The target is a 3'-5' exonuclease domain-containing protein from Rhamnella rubrinervis, possibly just one domain of it.

Target sequence: MEDQKVTFGLRTGGVIETVDVLVTQSEERAQTWLHKALQGQDAAMLYIGIDCHFTTDNVPATVEIAIGTSCLIFQLRGSKLPGPILDFLQKNSAKTFLTTKRLKGKLMTALRDDLGVRTFDCIQARKFLEYKEGSMRLPNWRDEAAKILRMDPVPPPDSVKNEDWGADCLTKVQMQFAATRCLVAIKLGLRFL

Starting minibinder: PTEDDVRFMANADLLHQFGKRMTPGDKQELAALERQYDNGDAGEKAEALRKVKALFRKVMAQN

Folding the sequences together gives this model.
Amino acid sequence: MEDQKVTFGLRTGGVIETVDVLVTQSEERAQTWLHKALQGQDAAMLYIGIDCHFTTDNVPATVEIAIGTSCLIFQLRGSKLPGPILDFLQKNSAKTFLTTKRLKGKLMTALRDDLGVRTFDCIQARKFLEYKEGSMRLPNWRDEAAKILRMDPVPPPDSVKNEDWGADCLTKVQMQFAATRCLVAIKLGLRFL
Amino acid sequence: PTEDDVRFMANADLLHQFGKRMTPGDKQELAALERQYDNGDAGEKAEALRKVKALFRKVMAQN
Repeated sequence: MEDQKVTFGLRTGGVIETVDVLVTQSEERAQTWLHKALQGQDAAMLYIGIDCHFTTDNVPATVEIAIGTSCLIFQLRGSKLPGPILDFLQKNSAKTFLTTKRLKGKLMTALRDDLGVRTFDCIQARKFLEYKEGSMRLPNWRDEAAKILRMDPVPPPDSVKNEDWGADCLTKVQMQFAATRCLVAIKLGLRFL
Repeated sequence: PTEDDVRFMANADLLHQFGKRMTPGDKQELAALERQYDNGDAGEKAEALRKVKALFRKVMAQN
């Protein structure tokens, strides 16, 4: 099975960064990705974007992890997480995991119960926007995130989560969606934590 | 709320979320910082914010 890759530009705060996305179902390539992504990090606290998407039958299809400007989309294919990825997600020392999901319940169930990351927890980064606006629900969270982060393009629409994430090949839109949401989570963490 | 208010609330709420990693001393410190931020002048709020961020990083550095 061939991996998929995409790169794209994301502007935040007047700076354009190149985002690299790897889609794989290979344990070895996921491990190599993780090692390389961590080598580029020297911060005392690492902020990590995390997400999960599902088949139409609500089975976990993908786990997405972003470190810096690099994003892994691991295709589960009904199997388990690679050991190095599972270990990384279970060790919370000097790491803070963040998601842009409004509600993290499905993500927590997928990682803890279905995939065995028993100690996993994460931060709902949309809460920072909710504190600012005084609302538990933001119909325009994408616009608020883009405003606060001075972001271009704005995050993709939430409807992309409903596409077929169990497909053999993800679309460029799906890859950009998953990566951008993880990066938004990281950048909100960097701004407010 | 100001952006610093959001930063304080974010760090404090996360410390509550990760309370299992906190010692009793850490919990006492958080409570004191919350009072200082709520009741303090601009300088006292700034100091409380600095300290709550440091406390968050300390707690999150633990296994």

The site includes an aromatic patch of target F128, Y131 and F192, bordered by the basic K132 and R191. It continues across hydrophobic I123 and L193 to loops around D121 and S93. The binder meets it mainly with helix 1, supported by helix 3. All structures and binding outcomes here are computed, not measured.

## Mutant 1: Q62R

Binder Q62, in the C-terminal loop, only grazes target N92. Changing it to arginine is predicted to be strongly deleterious relative to the starting design. The mutant has no reliable pose, and so slight an original contact does not explain the drop.

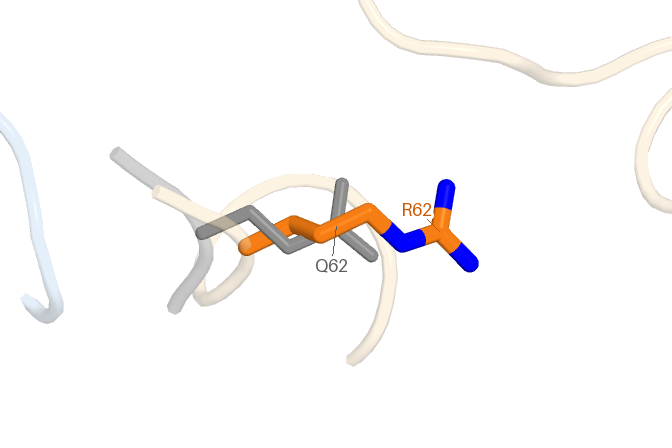
Q62R overlaid on the starting pose, with the old side chain gray and the new one orange; target residues, blue in close-ups, are too distant to appear. Throughout, dashed lines are the polar contacts of just the one model drawn; the text counts only contacts that most of the models share.

## Mutant 2: R7W

In helix 1, binder R7 hydrogen-bonds to the backbone of target R191, despite their like charges, and rests against F192. With tryptophan here, the design scores far below the start. It cannot be placed with confidence; the rigid ring may be unable to reproduce arginine's reach to the backbone.

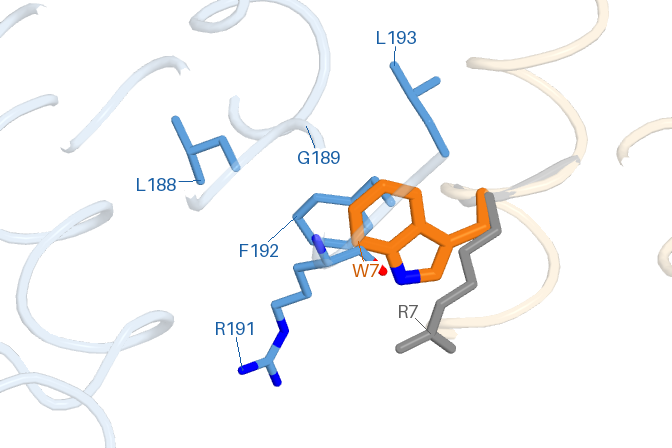
R7W overlaid on the starting pose, near target R191, F192 and L193.

## Mutant 3: A10F and F56Q

Binder A10 in helix 1 sits against target F128 and Y131, while binder F56 in helix 3 touches target L193. The pair of changes is predicted to weaken binding greatly, and no dependable pose emerges. Crowding at position 10, lost hydrophobic contact at 56, or both could be responsible.

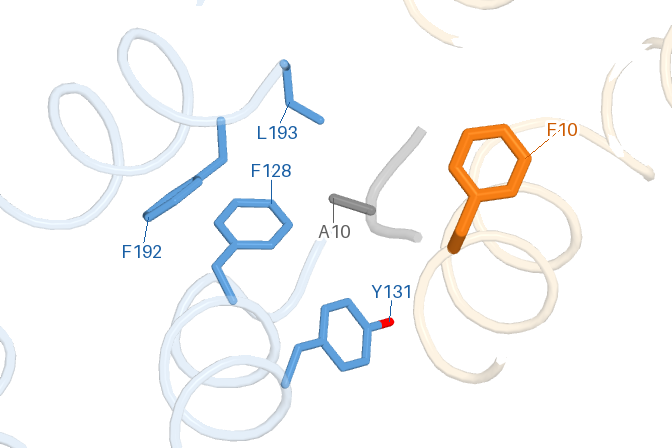
A10F overlaid on the starting pose, among target F128, Y131, F192 and L193.

## Mutant 4: Q17E

Binder Q17, in helix 1, hydrogen-bonds to the backbone of target C122. Glutamate underperforms the start by a wide margin in silico, leaving the binding mode uncertain. It lacks the amide's hydrogen-bond donor and would bring negative charge near target D121, both plausible costs.

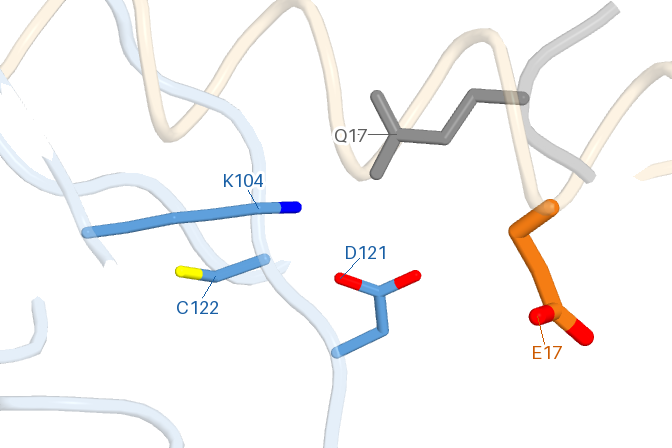
Q17E overlaid on the starting pose, with target K104, D121 and C122.

## Mutant 5: E3D and A10E

In helix 1, binder E3 forms a salt bridge with target R191, and binder A10 faces the aromatic patch. This mutant is predicted to bind far worse, so the start remains the current lead. No trustworthy pose is found. Burying a charge among aromatic rings could be costly, though the shorter acid at position 3 may also contribute.

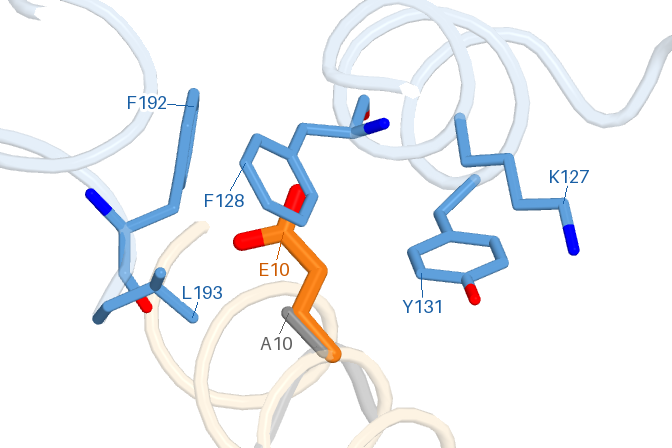
A10E overlaid on the starting pose, beside target K127, F128, Y131 and F192.

## Mutant 6: K20Y

Binder K20, in helix 1, has no persistent contact with the target. Tyrosine is predicted to be beneficial, and this mutant becomes the current lead. Y20 hydrogen-bonds to target D121, and neighboring binder R21 gains a salt bridge to the same residue. Fuller engagement of that acid probably accounts for the gain.

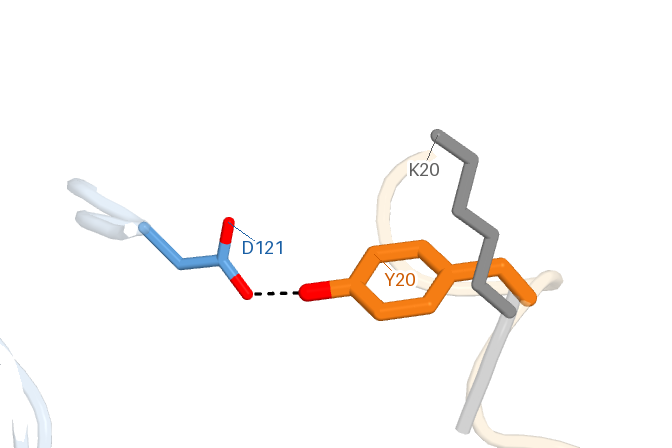
K20Y with target D121.

## Mutant 7: R21L

Leucine replaces binder R21, the helix 1 residue now paired with target D121. The mutant scores below the current lead. L21 makes no lasting contact, and binder F56 loses touch with target L193. A short hydrophobic side chain seems poorly suited to this polar edge.

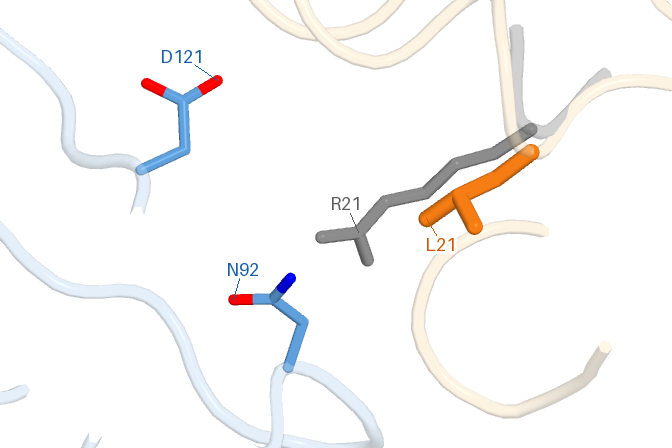
R21L with target N92 and D121.

## Mutant 8: D13A and Q17N

Binder D13 in helix 1 lies against target Y131 and hydrogen-bonds to it, while binder Q17 bonds to the target C122 backbone. Shortening both is predicted to weaken binding. A13 now only brushes Y131, and N17 only brushes target D121. Binder L14, F18 and Y20 also lose contacts with target F128, I123 and D121, respectively. Lost hydrogen bonds are a likely cause, but the two changes cannot be separated.

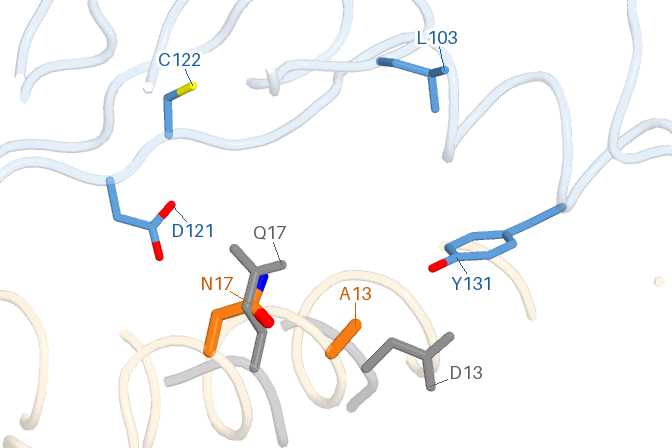
D13A and Q17N with target L103, D121, C122 and Y131.

## Mutant 9: Q62R

This change returns on the lead carrying K20Y, where binder Q62 skims target S93. It is predicted to be neutral and is not kept. R62 makes the same faint contact. The contrast with mutant 1 suggests that a change's predicted effect can depend on the rest of the design.

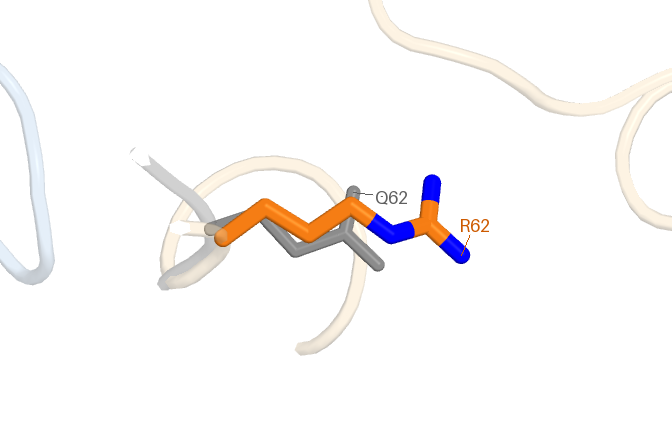
Q62R, with no target residue near enough to draw.

## Mutant 10: Q17M

Methionine replaces binder Q17, the hydrogen-bond partner of the target C122 backbone. The mutant underperforms the current lead in silico. M17 scarcely reaches C122, which suggests that similar length is insufficient without the amide.

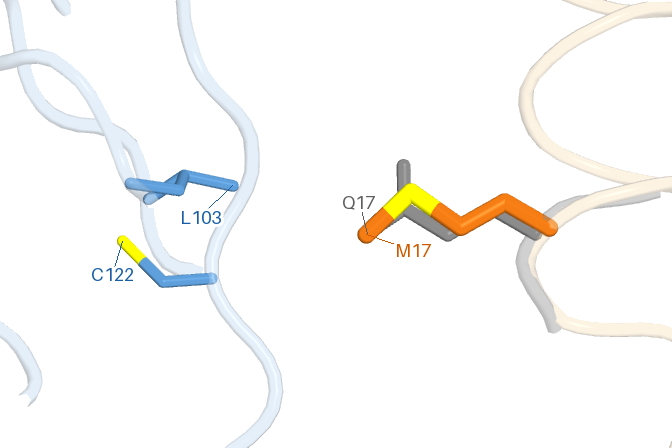
Q17M with target L103 and C122.

## Mutant 11: A10M

Binder A10, nestled against target F128 and Y131, now changes alone. The methionine mutant is predicted to bind worse. M10 keeps both contacts and adds target K127, but binder L14 loses target F128. The larger side chain may disturb neighboring packing, consistent with the mutants containing A10F and A10E.

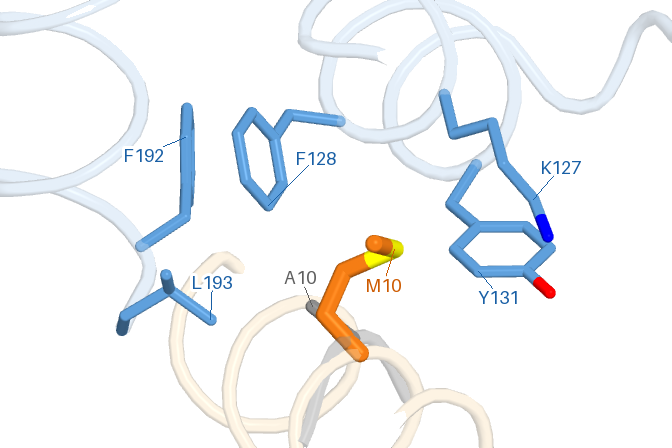
A10M among target K127, F128, Y131 and F192.

## Mutant 12: A61D

At the end of helix 3, binder A61 hydrogen-bonds through its backbone to target S93. Aspartate is predicted to be deleterious. D61 bonds to target S93 and the A94 backbone, and binder M60 gains contact with target T96. Meanwhile, binder R21 trades its salt bridge with target D121 for contact with N92. That trade might be costly here, but the contacts give no clear explanation.

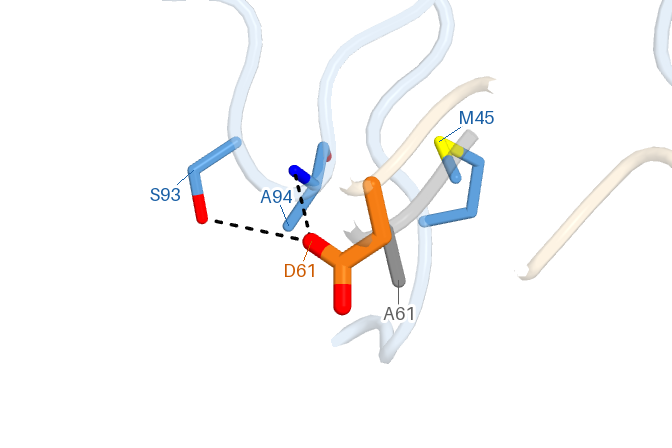
A61D with target M45, S93 and A94.

## Mutant 13: R7Y

Tyrosine replaces binder R7, which engages the target R191 backbone and the F192 ring. The mutant scores far below the current lead. Y7 still touches F192 and hydrogen-bonds to R191, but no longer to its backbone, and binder P1 loses target K132. Together with R7W, this suggests that the backbone bond matters more than relieving charge repulsion.

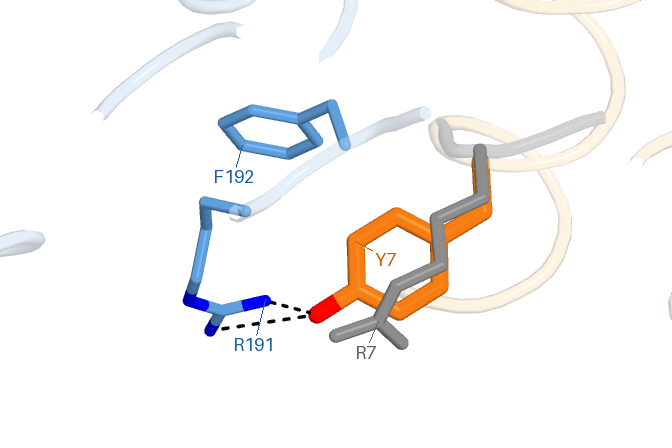
R7Y with target R191 and F192.

## Mutant 14: L14I and Q62R

Binder L14 in helix 1 contacts target I123, F128 and L193, while binder Q62 grazes target S93. The combination is predicted to strengthen binding, and both changes join K20Y in the current lead. I14 touches only I123, and R62 stays marginal. Binder R21 gains contact with target N92, while binder A10 and D13 lose packing against target Y131. Since Q62R alone is neutral on the same background, L14I probably drives the gain, perhaps by letting the helix settle differently.

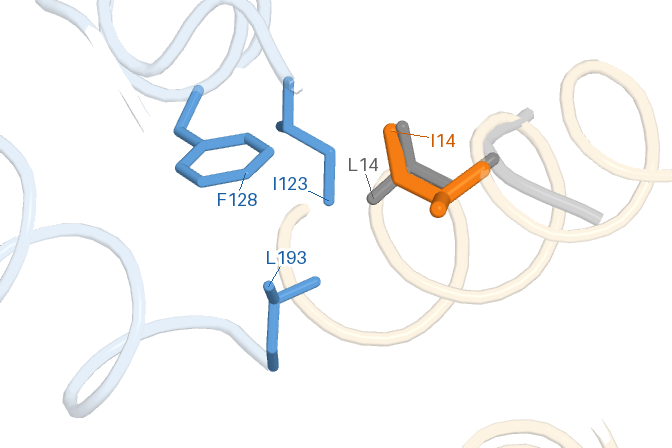
L14I with target I123, F128 and L193.

## Mutant 15: I14S

Binder I14, resting against target I123, becomes a small, polar serine. The mutant outperforms the current lead in silico and replaces it. S14 retains the I123 contact. Elsewhere, binder R21 gains a hydrogen bond to target N92, and binder F56 and M60 reach target I123 and T96, respectively. Less bulk at position 14 may let helix 3 approach more closely.

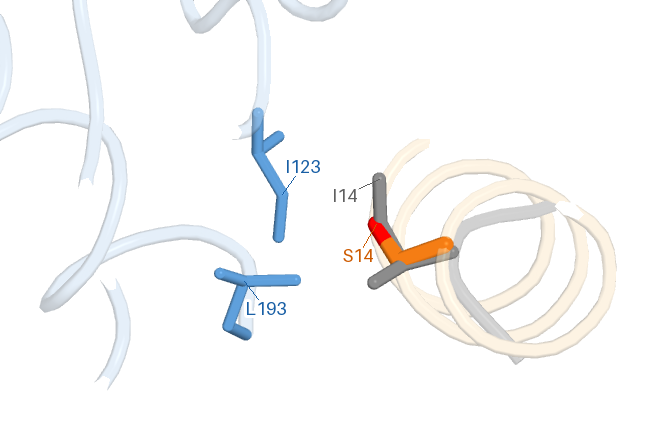
I14S with target I123 and L193.

## Mutant 16: F18R and R21L

In helix 1, binder F18 lies against target D121 and I123, and binder R21 touches and hydrogen-bonds to target N92. The double change is predicted to weaken binding. R18 keeps I123, forms a salt bridge with D121 and bonds to the target C122 backbone, but sits near the target's positive K104. L21 has no stable contact. Binder Y20 regains its bond to D121, whereas binder Q17 loses its bonds to D121 and C122, and binder M60 leaves target T96. R18 may displace Q17, though R21L, deleterious alone on an earlier lead, could also explain the result.

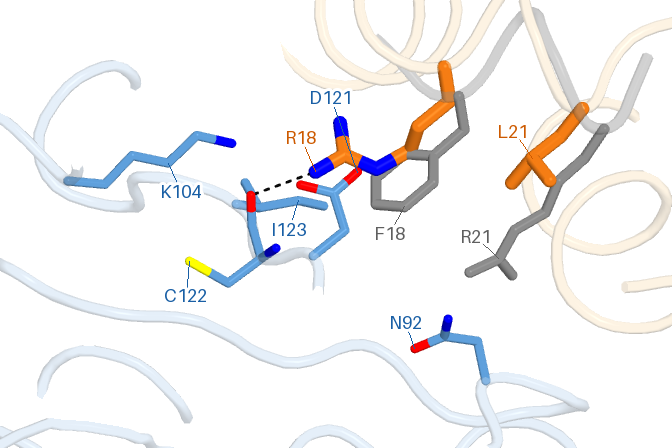
F18R and R21L with target N92, K104, D121, C122 and I123.

## Mutant 17: E3D and F56Y

Binder E3 pairs with target R191 and touches F192, while binder F56 contacts target I123 and L193. The mutant scores about level with the current lead and is not carried forward. D3 forms salt bridges with target K132 and R191. Y56 keeps its packing and hydrogen-bonds to target T96, which binder M60 no longer touches. Both changes preserve the original chemistry and may simply be tolerated, or their effects may cancel.

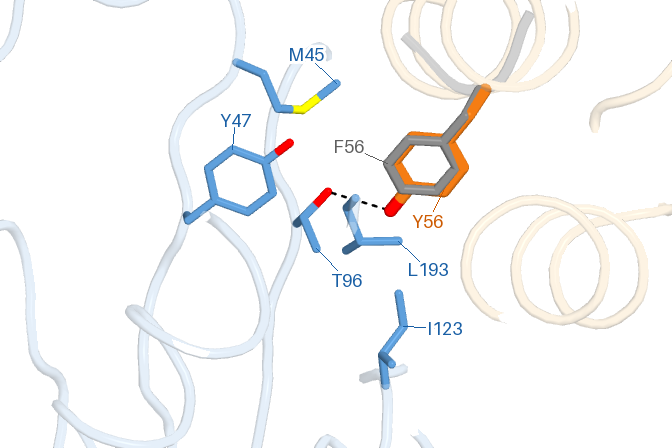
F56Y with target M45, Y47, T96, I123 and L193.

## Mutant 18: M9I

Binder M9, in helix 1, leans on target Y131. Isoleucine is predicted to be neutral, and the current lead stands. I9 makes the same contact, so either hydrophobic side chain appears adequate.

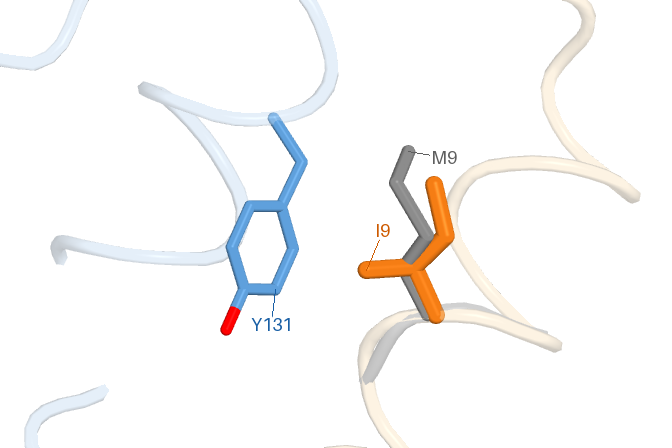
M9I with target Y131.

## The final design and the target's preferences

The best design is mutant 15, which differs from the start by K20Y, L14S and Q62R. It is predicted to bind far better than the start, with a confidently modelled interface.

Final sequence: PTEDDVRFMANADSLHQFGYRMTPGDKQELAALERQYDNGDAGEKAEALRKVKALFRKVMARN

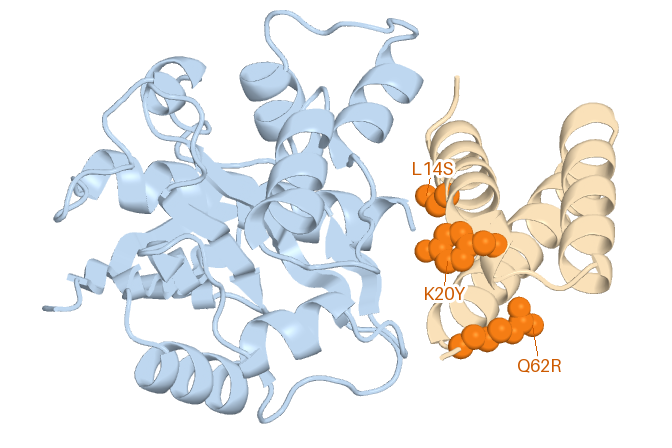
The final complex, with the target pale blue, the binder pale orange and the side chains that differ from the start as orange spheres.

At the target's aromatic patch, the predictions favor a helix with hydrophobic side chains at binder positions 6 and 9 and a small alanine at 10. Polar binder residues anchor it to the target backbone: R7 to R191, N11 to F192 and Q17 to C122. Of these, R7 and Q17 fare better than every replacement tried, while N11 is untested. An acid at binder position 3 pairs with target R191, and binder D13 hydrogen-bonds to target Y131.

Near target I123 and L193, the favored arrangement is a small serine at binder position 14, with aromatic rings at 18 and 56. Binder R57, M60 and A61 add hydrogen bonds from helix 3. Toward target D121 and N92, the predictions favor tyrosine at binder position 20 and arginine at 21, although Y20 has no steady contact in the final model.

The predictions disfavor aromatic residues at binder position 7, bulk at 10, loss of the glutamine at 17, leucine at 21 and aspartate at 61. Extra contacts at one position can come with losses elsewhere, so each change is best judged across the whole interface.